Researcher: The target is UPF0102 protein SAMN05444285_12210, from Bacteroidota: MVSTRELGDIAEGLAQDYLRKLGYEIKATNWYHGHLELDIVAQDGNELVIVEVKARSGLRYEHPSEAVTNSKIKRIVEAADAYIIEHESELDTRFDVITVIFFQQGHELEHFKDAFYPTM

The starting nanobody, numbered sequentially like the target, is: QVQLQESGGGLVQAGDSLRLSCAASGRTRRIKNMGWFRQAPGKEREFVAGIRLSDGSTHYADFVKGRFTISRDNVKNTVYLQMNSLKPEDTAVYYCAAARFKTSLEYELLYAYWGQGTQVTVSS

Structure prediction before any mutation:
């Protein structure tokens, strides 16, 4: 069994490969600004896409809104704003979540576009 | 960095109107959404109205029911909330918010910049 950090690193690699196959351009990975961090910054056509990657081991996956807390969403939004300012991006911004669930053999990857809507 | 300054709040009677203003200053380029939220004592902050600065499209909370209108002046970097037919239930601190994101207008967590708030009090 690999560590939680190693699962996260593997999941981020899988997410990047998935996004490239969809035709996204990867702009940054593990981007830091002070204490703020973004897992993946990508471009999908004319949209800047901020992707949070969640890795888990097991058979069950919780709802996407339960995978990213409101406090984490707030930090991601702050980090995205800093990225936009620093890189002078003119693109519209979208926030996505990619979940990767690891099993003994293989994984399941799921991509949730515009995932920061309330789950009501 | 963006600074937001609300104005126009006050004490009014039920049925009256008020017009709130929110002036944005600082690095206002690329702000894409602006909106109004409110917080009554003991309650969670809630969405009131939002506007997309690129095309002027708007979205309103259901409780507004046509009583409020959000508008913009891109030259002055200002948005307005015209509040008509005010009710005691509208008593709250009204906050202006801004985002560089072209996403949902009503989702509070997507707004990175917030004003200090302006009090609106509607007496019966």
């Amino acid at each position: 069994m690999v560590s939680t950090r190693e699962l996260g690193d593997i999941a981020e690699g899988l997410a990047q490969d998935y996004l490239r196959k969809l035709g996204y351009e990867i702009k940054a990975t593990n981007w830091y600004h002070g204490h703020l961090e973004l897992d993946i910054v990508a471009q999908d056509g004319n949209e800047l896409v901020i992707v949070e990657v969640k890795a888990r081991s097991g058979l069950r996956y919780e709802h996407p809104s339960e995978a990213v807390t409101n406090s984490k969403i707030k930090r991601i939004v702050e980090a995205a704003d800093a990225y936009i300012i620093e890189h002078e991006s003119e693109l519209d911004t979208r926030f996505d979540v990619i979940t990767v669930i690891f099993f003994q053999q293989g994984h399941e990857l799921e991509h949730f576009k515009d995932a920061f809507y309330p789950t009501m | 960095q963006v600074q937001l300054q609300e104005s126009g709040g006050g004490l009014v009677q039920a049925g009256d109107s008020l017009r709130l203003s929110c002036a944005a200053s600082g690095r206002t380029r690329r702000i894409k959404n602006m909106g109004w939220f409110r917080q009554a004592p003991g309650k969670e902050r809630e969405f009131v109205a939002g506007i997309r600065l690129s095309d002027g499209s708007t979205h309103y909370a259901d409780f507004v029911k046509g009583r409020f209108t959000i508008s913009r002046d891109n030259v002055k970097n200002t948005v307005y909330l015209q509040m008509n037919s005010l009710k005691p239930e509208d008593t709250a601190v009204y906050y202006c918010a801004a985002a560089r994101f072209k996403t949902s207008l009503e989702y509070e967590l997507l707004y990175a910049y917030w004003g200090q708030g302006t009090q609106v009090t509607v007496s019966s």

Modeller: All the structures and changes in binding here come from prediction, not measurement.

Researcher: What does Y107->V in the nanobody's CDR3 do?

Modeller: The predicted effect is negative. Tyrosine lies against the target's F116, Y117 and P118, and with valine the complex cannot be modelled reliably. The short side chain probably covers too little of that surface.

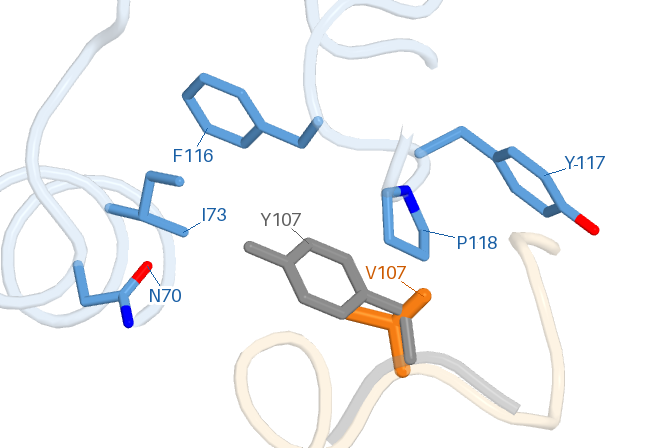
Y107->V near target F116, Y117 and P118, with the old side chain gray, the new one orange and target residues blue. The close-ups each come from a single predicted structure, whose polar contacts are dashed; a bond that most other predictions lack is treated as absent in the text.

Researcher: And L110->I, in the same loop?

Modeller: It gives a predicted loss, with no dependable pose. Leucine rests on the target's F95 and F116. Isoleucine is just as large but branches nearer the backbone, so shape seems to matter against these rings.

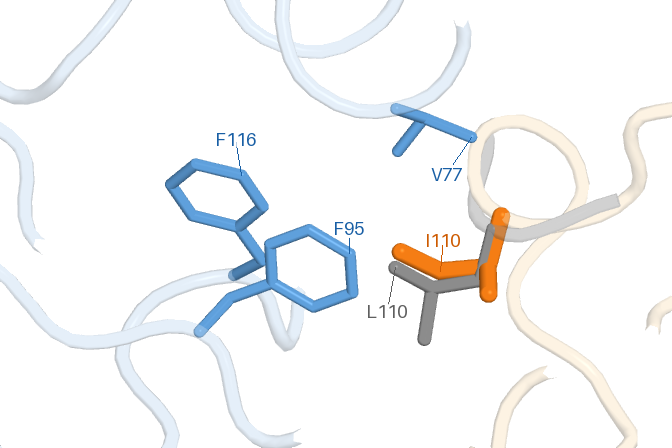
L110->I beside target V77, F95 and F116.

Researcher: How about D55->G in CDR2?

Modeller: The predicted effect is neutral. Neither residue keeps a lasting contact with the target, which may explain the indifference. The starting sequence remains the working design.

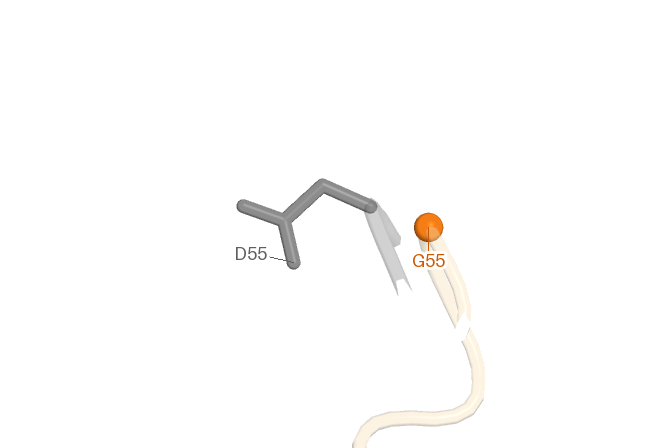
D55->G, with no target residue close enough to draw.

Researcher: What happens with A112->R in CDR3?

Modeller: The design is about level by the score, so the mutation is not kept. Alanine touches the target's D81, while arginine also reaches E78 and forms a salt bridge there. An added charge pair need not bring a net benefit.

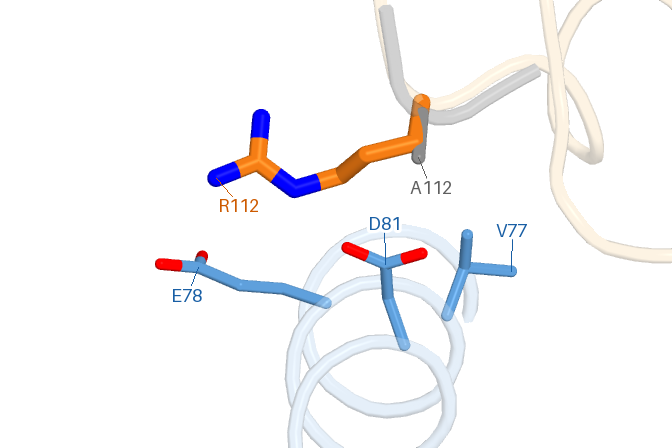
A112->R near target V77, E78 and D81.

Researcher: What about its neighbour, Y113->W?

Modeller: That design is a poorer predicted binder. Tyrosine sits against D81 on the target's helix and hydrogen-bonds to it. Tryptophan's placement is uncertain, but it is bulkier and lacks the hydroxyl, either of which could spoil that arrangement.

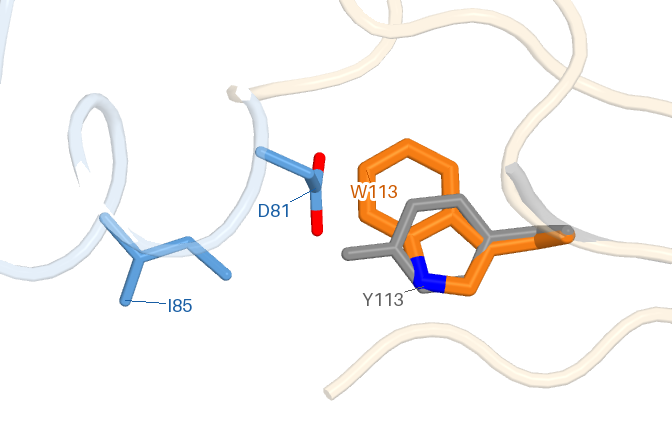
Y113->W laid onto the earlier design's pose, beside target D81 and I85.

Researcher: How does R30->H + L110->E fare?

Modeller: It is inferior by the score and has no trustworthy pose. In CDR1, R30 pairs with the target's E90 and hydrogen-bonds to the E88 backbone. Histidine is shorter and mostly uncharged, while glutamate at 110 replaces a hydrophobic contact with a charge. Their effects cannot be separated.

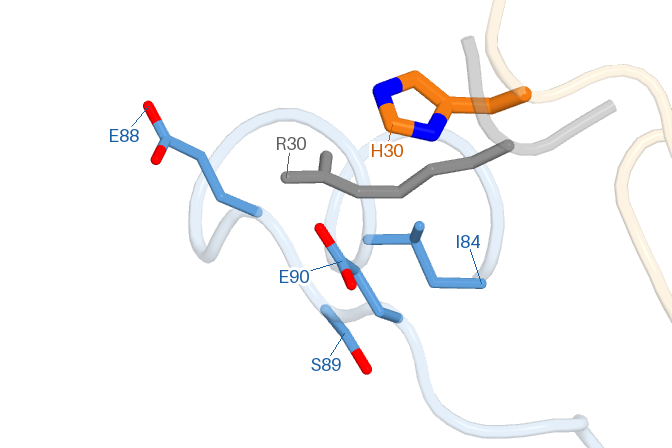
R30->H near target I84, E88, S89 and E90.

Researcher: And K32->M, also in CDR1?

Modeller: There is essentially no predicted change, and lysine stays. It makes a salt bridge with the target's D92 and a hydrogen bond to the E90 backbone, whereas methionine only grazes D92. Those polar contacts appear dispensable here.

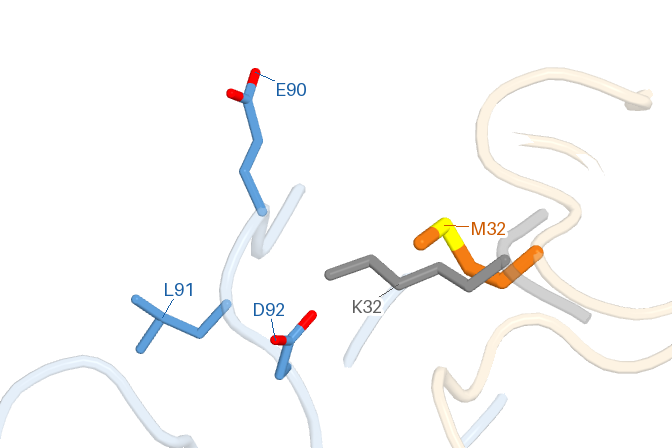
K32->M beside target E90, L91 and D92.

Researcher: What does L110->A do?

Modeller: It brings a large predicted loss, and no convincing pose emerges. A methyl group presumably cannot fill the space leucine occupies against the target's F95 and F116. Together with isoleucine, this suggests that both size and shape count.

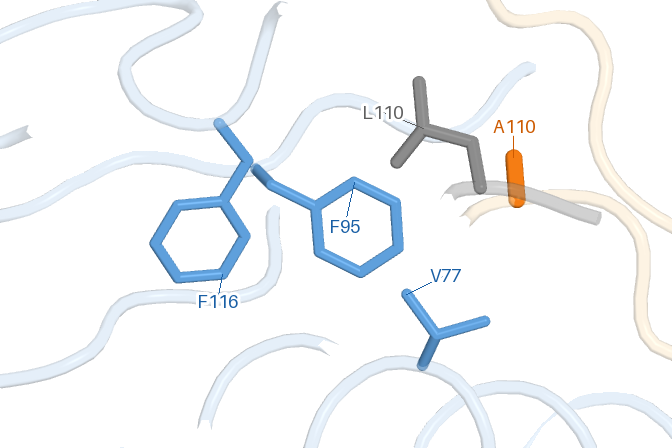
L110->A near target V77, F95 and F116.

Researcher: What about T103->R in CDR3?

Modeller: The predicted effect is positive, and this becomes the working design. Threonine only brushes the target's T93 and R94. Arginine forms salt bridges with E47 and D114 and lies along R94 and Y117, so the acids seem to outweigh R94's nearby positive charge.

Elsewhere in the nanobody, Y107 gains a hydrogen bond to the backbone of target F116, L110 meets target Y117, and K32 loses its bond to the backbone of target E90.

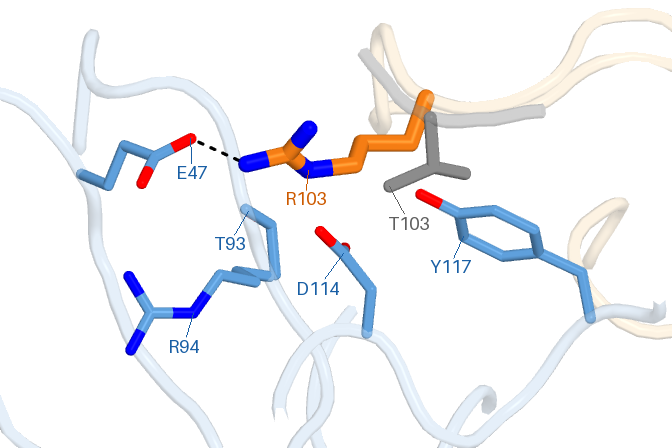
T103->R among target E47, T93, R94, D114 and Y117.

Researcher: How does R100->K, in the same loop, compare?

Modeller: It is a much poorer predicted binder, without a reliable pose. Arginine makes a salt bridge with the target's D81 and leans on I85. Lysine keeps the charge, so arginine's reach and flat, hydrogen-bonding tip probably matter too.

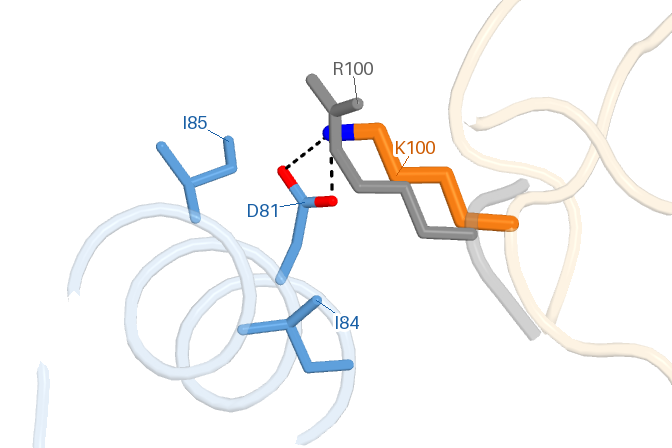
R100->K beside target D81, I84 and I85.

Researcher: And Y107->L?

Modeller: The predicted effect is strongly negative, and the pose is again uncertain. Tyrosine now bonds to the backbone of target F116 as well as covering F116, Y117 and P118. Like valine, leucine has neither ring nor hydroxyl, suggesting that hydrophobicity alone is insufficient here.

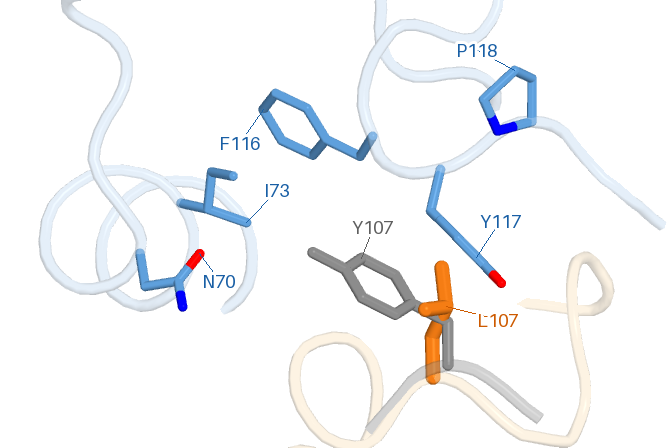
Y107->L near target F116, Y117 and P118.

Researcher: What comes of M34->R + F101->I?

Modeller: A predicted gain, and both mutations join the working design. Position 34, in CDR1, has no persistent target contact with either residue. In CDR3, isoleucine keeps phenylalanine's contacts with the target's V77, T93 and F95 but gives up A80, D81 and I84.

Meanwhile, the nanobody's R30 trades backbone hydrogen bonds for a salt bridge with target E88, and its Y107 bonds to the backbone of target P118 instead of F116. The contacts do not clearly explain the gain, and neither mutation can be credited alone.

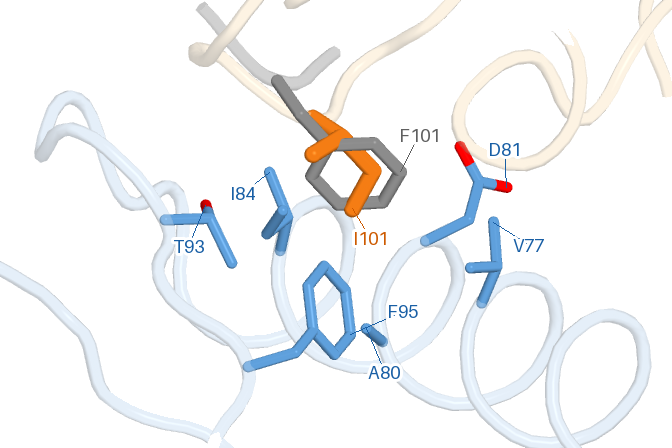
F101->I among target V77, A80, D81, I84, T93 and F95.

Researcher: What about R30->L?

Modeller: This design is superior by the score, so leucine is carried forward. Arginine's salt bridges with the target's E88 and E90 disappear, while leucine still rests against E88. The nanobody's Y107 also shifts from target P118 back to F116. Exposed salt bridges can be worth little in water, and nonpolar packing may serve better here, though the cause is unclear.

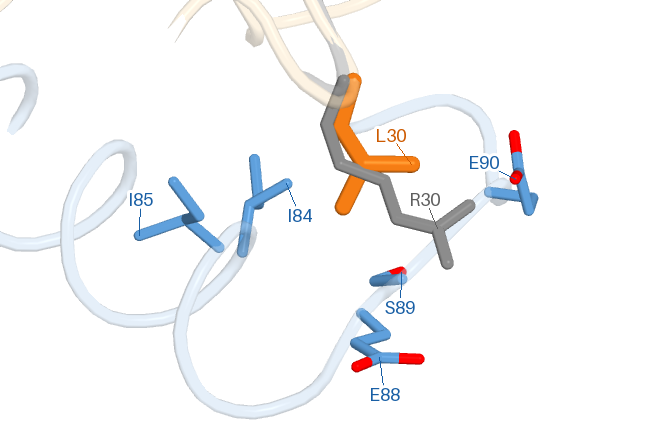
R30->L near target I84, I85, E88, S89 and E90.

Researcher: And L30->D?

Modeller: The result is a predicted loss. Aspartate gives up leucine's contact with target E88 and hardly reaches I85, although the nanobody's K32 gains a salt bridge with target E90. A short, negative side chain probably suits this acidic loop poorly.

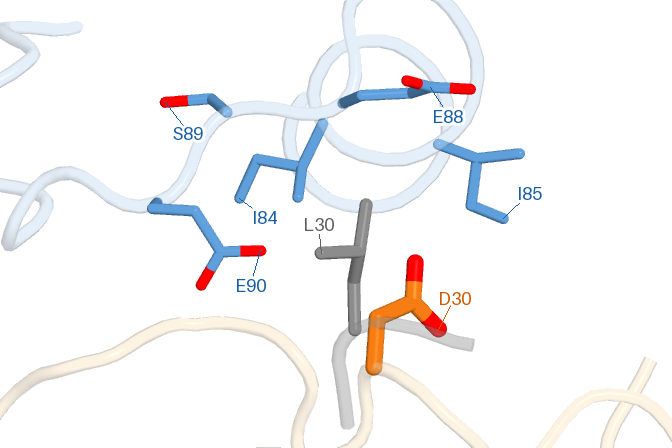
L30->D near target I84, I85, E88, S89 and E90.

Researcher: How does R100->L + L110->E do?

Modeller: It is far inferior by the score. Leucine at 100 still touches the target's D81, I84 and I85, but the salt bridge with D81 is gone. Glutamate at 110 leaves the target's F95 and Y117 for P118. Either mutation could be responsible, and a new salt bridge from the nanobody's R27 to target E88 does not compensate.

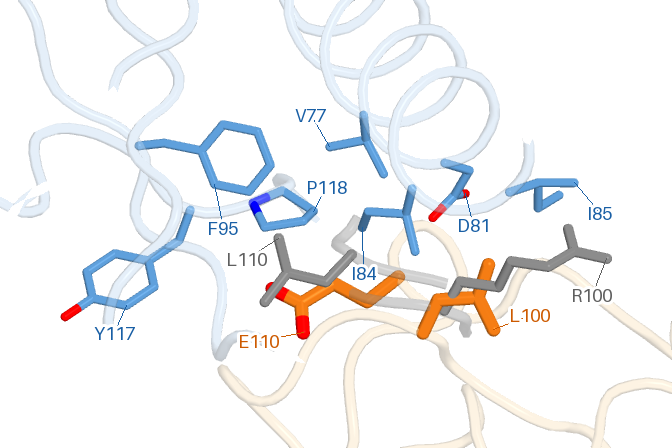
R100->L + L110->E with target V77, D81, I84, I85, F95, Y117 and P118.

Researcher: What does R103->P do?

Modeller: It causes a large predicted loss. Arginine pairs with the target's E47 and D114 and hydrogen-bonds to the T93 backbone, while proline keeps only the contact with Y117. The neighbouring nanobody K102 also loses its backbone hydrogen bond with target T93. Proline likely costs both the charge pairing and the loop's local shape.

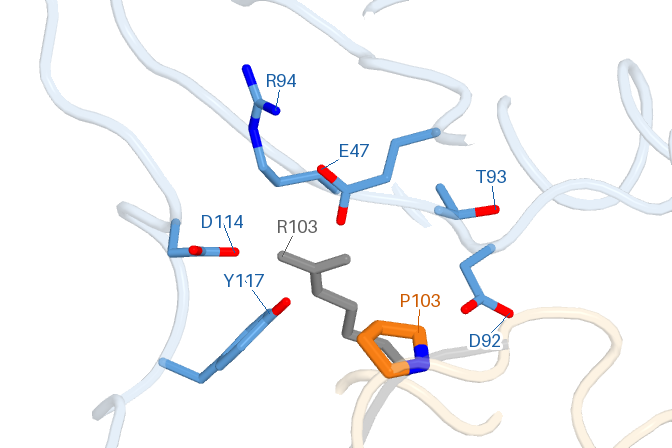
R103->P among target E47, D92, T93, R94, D114 and Y117.

Researcher: Which design is best overall?

Modeller: The one with R30->L + M34->R + F101->I + T103->R. It is a far better predicted binder than the start, with a confidently modelled interface: QVQLQESGGGLVQAGDSLRLSCAASGRTRLIKNRGWFRQAPGKEREFVAGIRLSDGSTHYADFVKGRFTISRDNVKNTVYLQMNSLKPEDTAVYYCAAARIKRSLEYELLYAYWGQGTQVTVSS

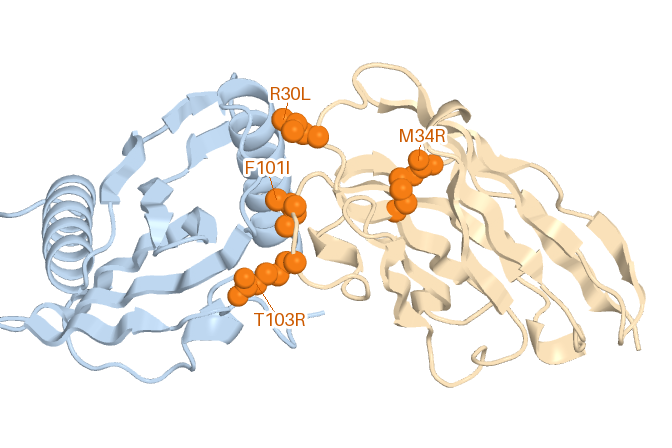
The final complex, with the target pale blue, the nanobody pale orange and the side chains that differ from the start as orange spheres.

Researcher: So what does this target want from a binder?

Modeller: The predictions favor an interface carried mainly by CDR3. They favor arginine at nanobody position 100 and tyrosine at 113, both engaging target D81, and arginine at 103 reaching target E47 and D114. The target's aromatic patch of F95, F116 and Y117 is best met by tyrosine at 107 and leucine at 110. Isoleucine at 101 fits against target F95, though it appears only alongside M34->R. In CDR1, leucine at 30 is preferred beside target E88.

They disfavor small or aliphatic replacements at 107, any of the tried substitutes at 110, lysine at 100, tryptophan at 113, proline at 103 and aspartate at 30. Salt bridges have to be judged by location: those from 103 accompany a predicted gain, whereas adding one at 112 or removing one at 32 makes little difference.